Researcher: The target is a DUF6942 family protein from Pokkaliibacter: MLNTSLHLGSQAPHITLYIPHCPLLPPDVDPQYPNVPALINANSNHWRKILTIYAKLASPSADWRSYRDQQLLQHEALLCQSTSLAQHEGWHWVAGRANWEGLGMTHSQCQEIVTGQVWRKGSLLLTPYPDYRQFPNRLIDQLRPLLHT

The starting design is a 93-residue minibinder: MENEALFIQYEVISKSGRKLEVSAFFYNEYLSIFVREVGSPKLIFKFFIEDPEKAKELFSDFDEELSLFIANQVEEGKKITYELLKGFVIRKR

Computed backbone of the complex, before any changes:
């Protein structure tokens, strides 16, 4: 039986984040409309950081906490352990160098848009893994304008 | 290998005329069933089975007729149990 990726969130997202491992998913969390606070509470601080950075990038306002807890993944998707890109026209955010390689992505054919950190080809973004050391607020501020145009 | 995620969803019209989404999600040998109004993020009802054999069995039987049955039972305030759903599946055959 082939492993299939876990898809959380929108079926027609404007951003899809690719992460190479899955969170614990409580059976009472609907994968189509995930209760993000419940997901955070069921998991280590690692997943809180991922979802916080996602919310900071995706939120239409400065109030990222409200967005994370009430709206995140209603218009975005999170694909865990995917072996290929999803078929849609939105952004494909592939996070972590090992994950780039796991999905067959090479940055050599992409435009470097943040020195040593972020590469782009069309709607594809190759970024560092979303933890605060590798993905500080400064990087978030640089990427937000791109994702909100 | 055992992290296969399977999702099935039906839109049904309940006896009172409400448009409802009934979803079955099979993951990590658990079956979860969710009911919402079509297009709403707000959950009306949730139910899950943690017994792997019962979860797999009922997921394999999940179809539009079972979805409609669930929607109507939920709307009537009935207690949803494995036995109730299995009974419906057996009578349907």
């Amino acid at each position: 039986m082939l492993n299939t990726s876990l898809h959380l969130g929108s079926q027609a997202p404007h951003i899809t984040l690719y992460i190479p491992h899955c969170p614990l998913l409580p059976p009472d969390v609907d994968p189509q409309y995930p209760n993000v606070p419940a997901l955070i509470n069921a998991n280590s601080n690692h997943w809180r950081k991922i979802l916080t950075i996602y919310a900071k990038l995706a939120s239409p306002s400065a109030d990222w906490r409200s967005y994370r807890d009430q709206q995140l993944l209603q218009h975005e998707a999170l694909l865990c352990q995917s072996t290929s890109l999803a078929q849609h026209e939105g952004w494909h955010w592939v996070a972590g160098r090992a994950n780039w390689e796991g999905l067959g992505m090479t940055h050599s054919q992409c435009q470097e848009i943040v020195t040593g950190q972020v590469w782009r080809k069309g709607s594809l973004l190759l970024t560092p893994y979303p933890d605060y050391r590798q993905f500080p607020n400064r990087l978030i501020d640089q990427l937000r304008p791109l994702l909100h145009t | 290998m055992e992290n296969e995620a399977l999702f099935i969803q039906y839109e049904v019209i309940s006896k009172s005329g409400r448009k409802l989404e009934v979803s079955a999600f099979f993951y990590n040998e658990y079956l979860s069933i969710f009911v919402r109004e079509v297009g709403s993020p707000k959950l009306i009802f949730k139910f899950f089975i943690e017994d792997p054999e019962k979860a797999k069995e009922l997921f394999s039987d999940f179809d539009e007729e079972l979805s409609l049955f669930i929607a109507n039972q939920v709307e009537e305030g009935k207690k949803i149990t494995y036995e109730l759903l299995k009974g419906f599946v057996i009578r349907k055959r």

Where do they meet?

Modeller: The binder's sheet covers target strand residue L6 and the target loop from L25 to Y33. Binder F7, F25, Y27, Y30, F34 and F48 supply aromatic packing, while R36 and K46 form salt bridges with target D30 and D28. All structures and outcomes here are computed, with no experimental measurement behind them.

Researcher: What does the first trial, A5V, Q9R and F48A, do?

Modeller: It is superior by the score and becomes the working design. Binder V5 loses alanine's contact with target L6, A48 gives up packing on target P27 and D28, and R9 only grazes target Q11 and Q32. Meanwhile, binder E21 gains a hydrogen bond to target Q32, and F25 reaches target V29. No single mutation can take the credit.

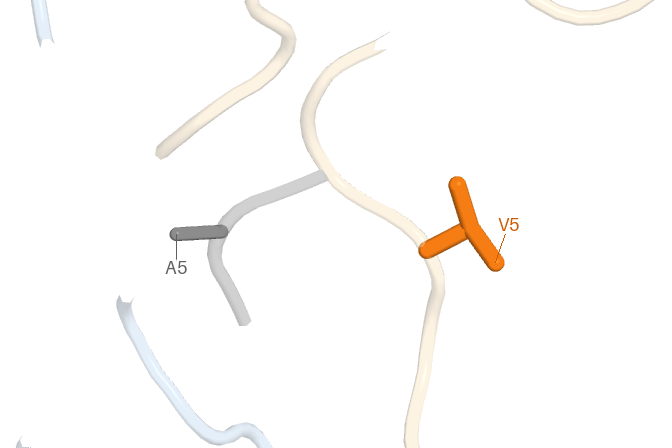
A5V, with the old binder laid onto the new pose, the old side chain gray and the new orange; target residues, blue in close-ups, are too distant to appear. Throughout, dashed lines are the polar contacts of just the one model drawn; some don't hold up in repeat predictions, and the text doesn't count them.

Researcher: What about R36H?

Modeller: By the score it is far inferior to the working design. Binder R36, on strand 3, pairs with target D30 and rests against Y33; with histidine, no reliable pose emerges. The shorter, mostly neutral side chain probably cannot sustain that salt bridge.

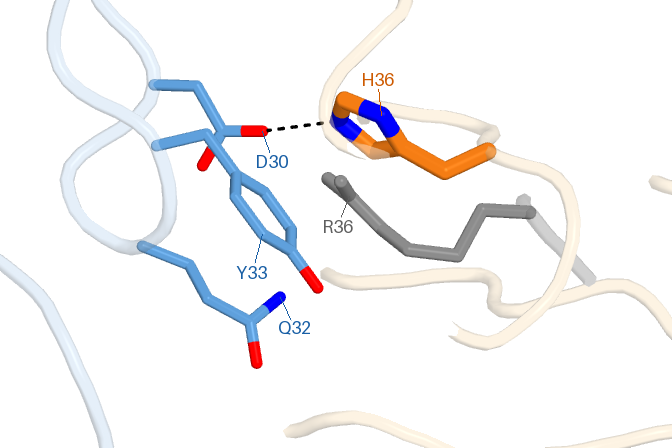
R36H beside target D30, Q32 and Y33.

Researcher: And M1R with S32V?

Modeller: That pair is far inferior by the score, and its placement is uncertain. Beforehand, binder M1 has no stable contact and S32 just brushes target D28. Valine may crowd the target loop, but these contacts explain little.

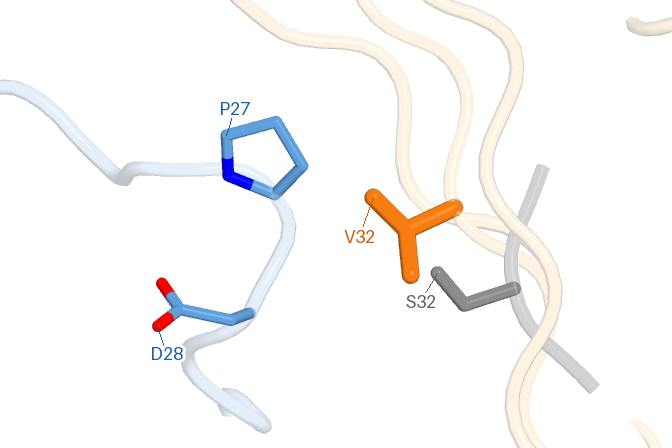
S32V near target P27 and D28.

Researcher: How does L43N fare?

Modeller: It is superior by the score and joins the working design. This binder loop leucine hardly reaches target D30, whereas asparagine packs against it and donates a hydrogen bond, plausibly a better match for a carboxylate. Binder V5 also gains backbone hydrogen bonds with target N3, and binder E2 meets target T4. Binder K46 loses its salt bridge, and F25 its contact with target V29.

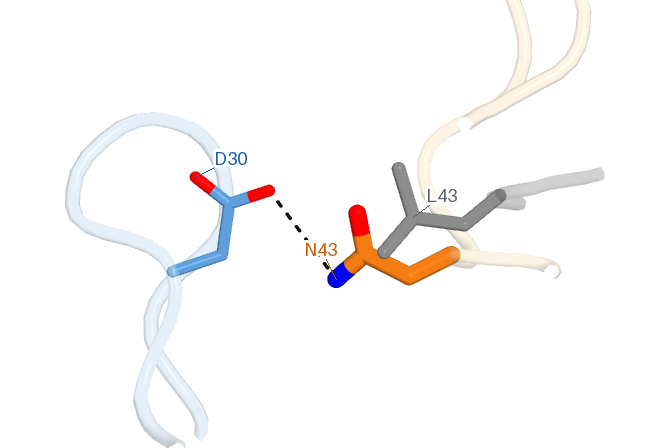
L43N beside target D30.

Researcher: What happens with Y30H and P41V?

Modeller: The result is far inferior by the score. Both binder positions keep their partners, target P27 and Y33 respectively. However, binder E2 and E4 lose their packing on target T4 and L2, and V5 loses its backbone-to-backbone bond with target N3. Either mutation could be responsible.

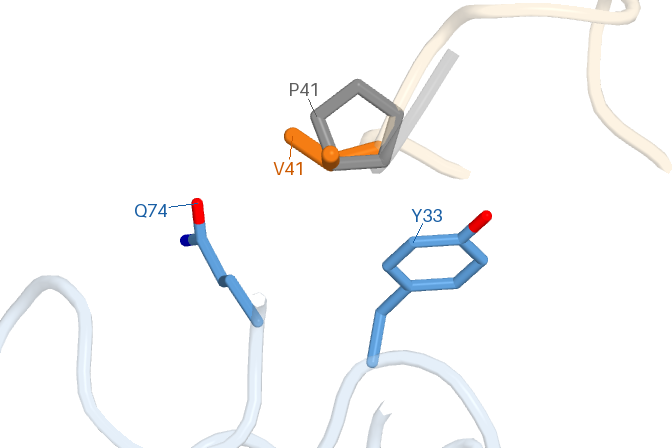
P41V with target Y33 and Q74.

Researcher: And K92Q?

Modeller: It too is far inferior by the score. Neither side chain, on binder helix 3, has a lasting target contact. The same three N-terminal contacts disappear while binder L6 meets target T4, suggesting an indirect effect.

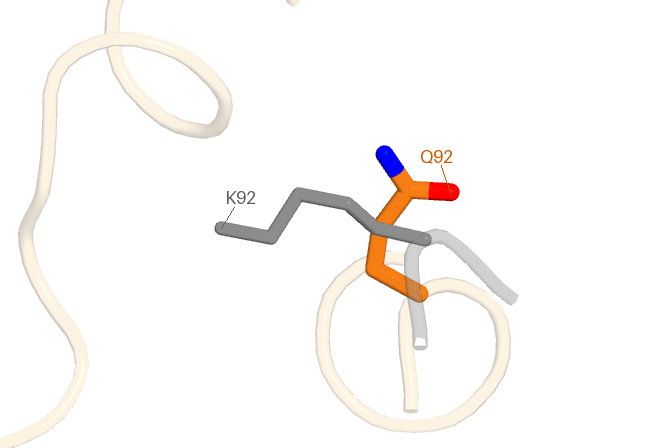
K92Q, with no target residue close enough to draw.

Researcher: What of M1N, E21Q and I90K together?

Modeller: By the score, this trial is far inferior. On binder strand 2, E21's hydrogen bond to target Q32 fades to a glancing touch with glutamine. Binder positions 1 and 90 have no steady partners before or after, and those N-terminal contacts go again.

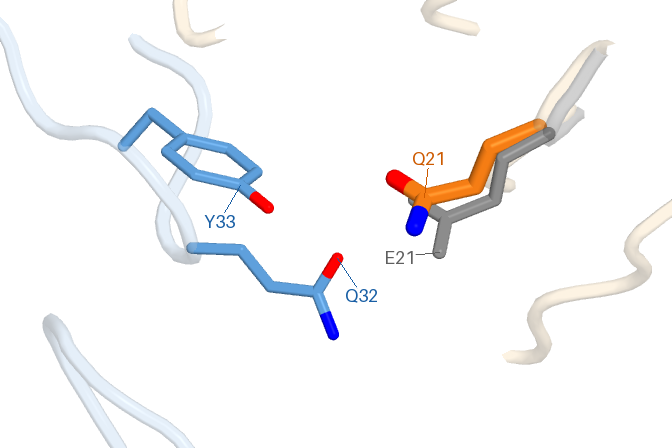
E21Q near target Q32 and Y33.

Researcher: Suppose E21Q comes with S67A instead?

Modeller: That is also far inferior by the score. Here binder Q21 keeps the bond to target Q32, so its loss cannot explain both results. Binder position 67, in helix 2, stays out of the interface, and the same N-terminal contacts vanish. E21Q is suspect, but neither trial isolates it.

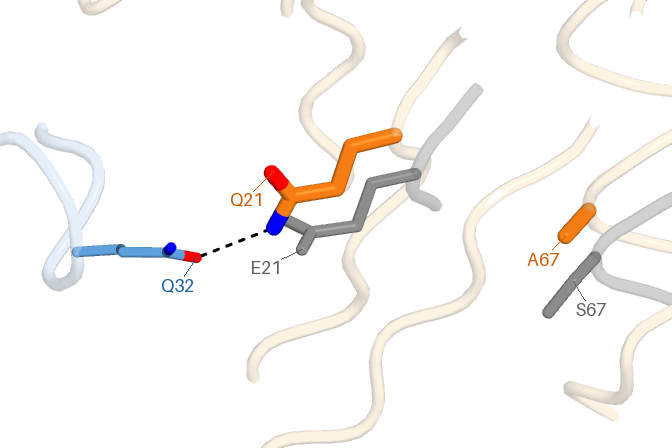
E21Q and S67A, with target Q32.

Researcher: What do F59M and E65A give?

Modeller: A design far superior by the score, so both are carried forward. These positions, in binder helices 1 and 2, have no steady target contact before or after, and binder E2 even loses its packing on target T4. The contacts do not explain the gain.

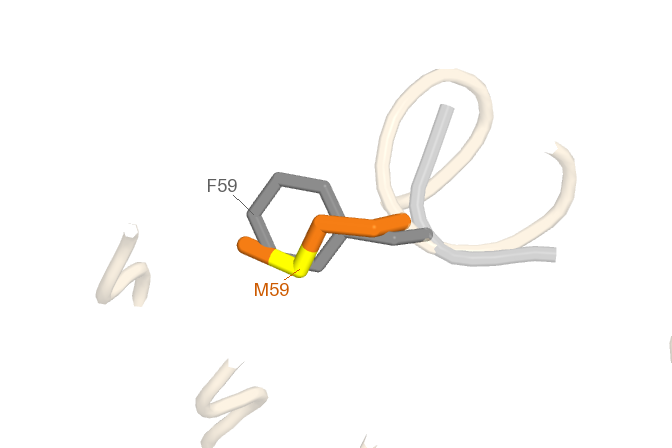
F59M, with no target residue near enough to show.

Researcher: How about F7H and F34R?

Modeller: They leave the design far inferior by the score, without a dependable pose. Binder F7, on strand 1, covers target P31 and Q32, while F34, on strand 3, lies along target D28 through P31. More polar replacements probably spoil the aromatic surface around that proline.

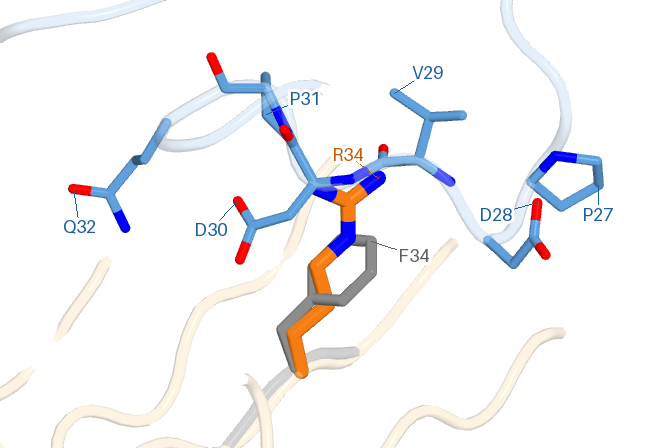
F34R laid onto the earlier design's pose, with target P27 through Q32.

Researcher: And S40E with T81D?

Modeller: The score is about level, and the working design stays. Binder S40's faint contact with target Y33 disappears, and position 81 has no steady partner either way. These loops seem to tolerate acidic side chains.

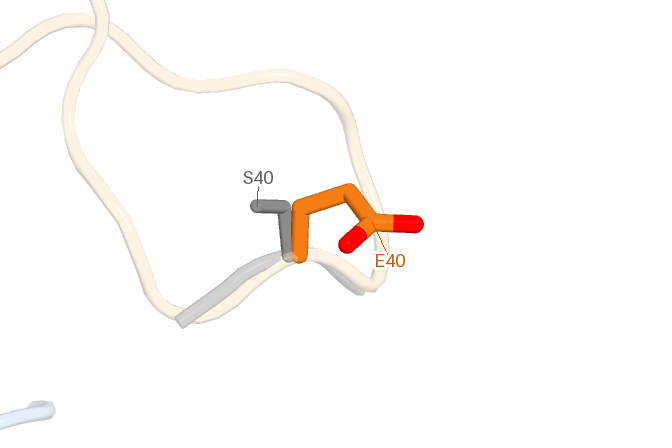
S40E, with no target residue within drawing distance.

Researcher: What follows from F25I and S32Q?

Modeller: The variant is far inferior by the score and cannot be placed confidently. In the working design, binder F25 spans target L6, L25 and P31, and binder S32 hydrogen-bonds to the backbone of target P27. Isoleucine may lack the ring's reach, or glutamine may be too long for serine's place.

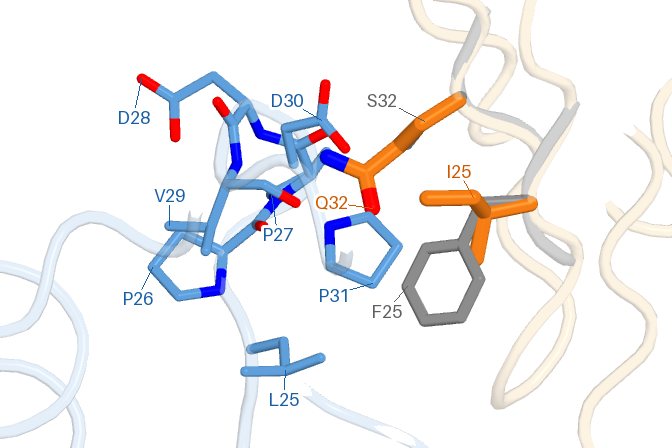
F25I and S32Q laid onto the earlier design's pose, with target L25 through P31.

Researcher: And M1F with N28D?

Modeller: This pair is inferior by the score. Binder position 1 still lacks a steady contact, binder loop position 28 loses its light touch on target L24, and R36 loses its salt bridge to target D30. Why that bridge breaks is unclear.

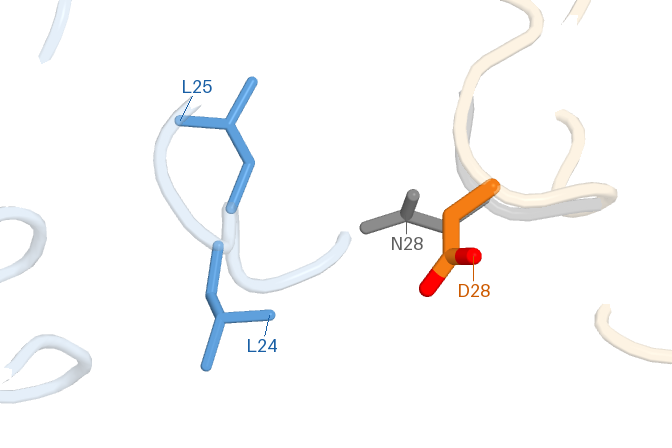
N28D near target L24 and L25.

Researcher: How do Y27I, P41I and K46Y compare?

Modeller: Together they are far inferior by the score, with no trustworthy pose. Binder Y27 ordinarily lies against target L6 and L25 and hydrogen-bonds to the P23 backbone. Binder P41 meets target Y33, and K46 bonds to the backbone of target D28. Losing Y27's ring and hydroxyl could matter, but so could either other mutation.

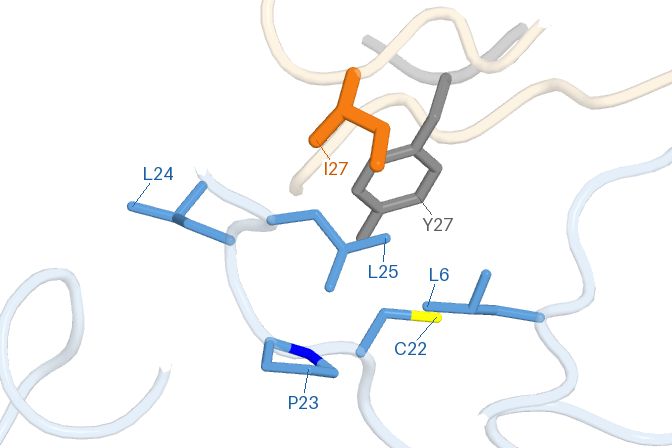
Y27I with target L6 and C22 through L25.

Researcher: What about V5S with P41V?

Modeller: By the score, it is far inferior. Serine keeps the backbone pairing with target N3 and bonds to the backbone of target S5, but loses valine's other bond to N3 and its packing on target T4, S5 and L6. Binder V41 still meets target Y33, and binder N3 gains target C22. The lost packing may be costly, though P41V also appears in an earlier inferior pair.

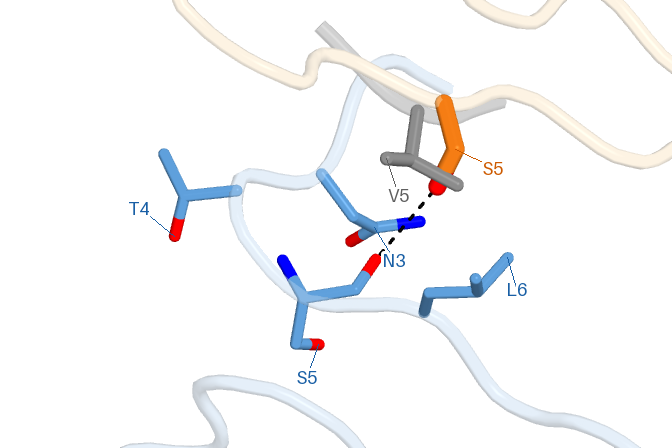
V5S beside target N3, T4, S5 and L6.

Researcher: And N3G with F34Y?

Modeller: That combination is far inferior by the score, and its pose is unresolved. Binder N3 only skims target N3 and T4, whereas F34 covers target D28 through P31. An added hydroxyl may fit poorly there, or glycine may loosen the binder's N-terminal loop.

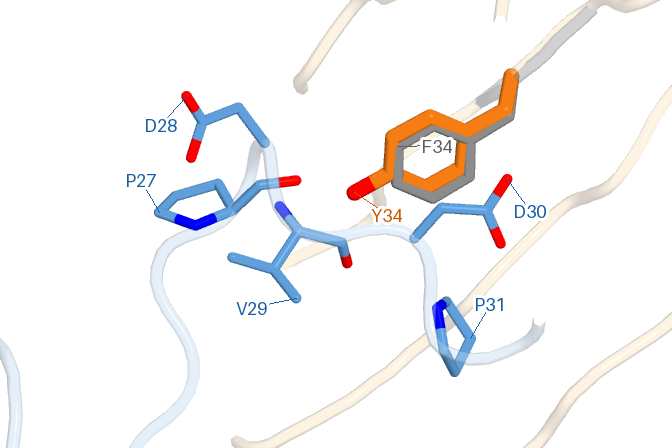
F34Y laid onto the earlier design's pose, with target P27 through P31.

Researcher: What if F34Y accompanies R36A?

Modeller: Again the design is far inferior by the score, with no reliable placement. Alanine cannot replace arginine's salt bridge to target D30 and is unlikely to reach Y33. Since R36H alone is damaging, tyrosine's share remains uncertain.

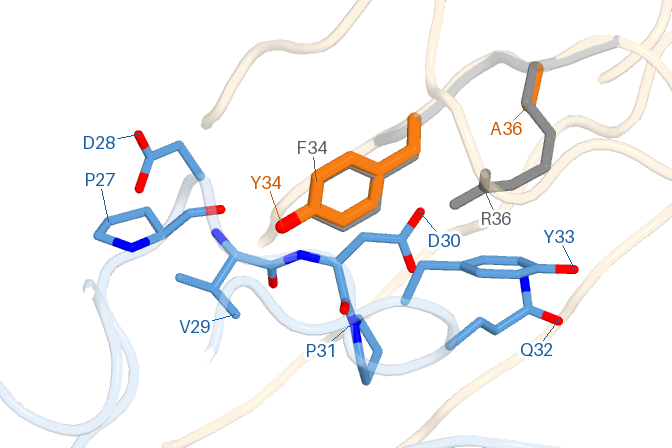
F34Y and R36A laid onto the earlier design's pose, with target P27 through Y33.

Researcher: Which design is best overall?

Modeller: The one carrying A5V, Q9R, L43N, F48A, F59M and E65A. It is far superior to the start by the score, with a confidently predicted interface: MENEVLFIRYEVISKSGRKLEVSAFFYNEYLSIFVREVGSPKNIFKFAIEDPEKAKELMSDFDEALSLFIANQVEEGKKITYELLKGFVIRKR

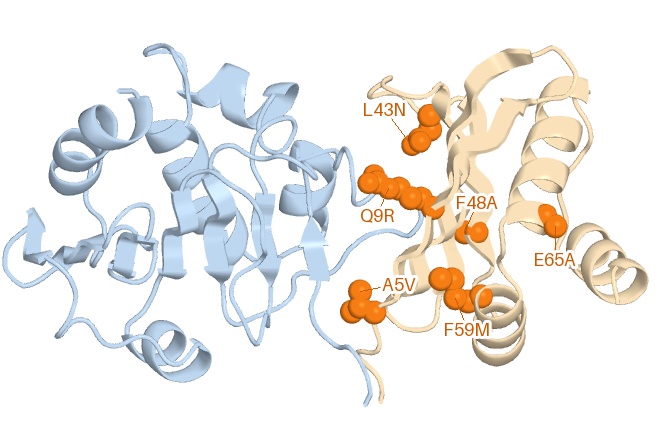
The whole final complex, with the target pale blue, the binder pale orange and side chains that differ from the start as orange spheres.

Researcher: So what does this target want from a binder?

Modeller: The predictions favor an aromatic sheet face against its leucines and prolines: binder F7, F25 and F34 around target P31, Y27 against target L6 and L25, and Y30 on target P27. At the edges, they favor nonpolar V5 along target N3 through L6, and P41 on target Y33.

They also favor matched polar partners. Arginine at binder position 36 and asparagine at 43, both facing target D30, have the clearest support, from single mutations. In the final model, binder R9 and E21 hydrogen-bond to target Q32, while small S32 and long K46 bond to the backbone of target P27 and D28.

The predictions argue against shortening binder R36, replacing the central aromatics or loosening the N-terminal backbone pairing, although the latter two lessons rest on combined or indirect changes. Positions outside the interface also deserve care, since mutations in the binder's helices shift the predicted outcome strongly in both directions.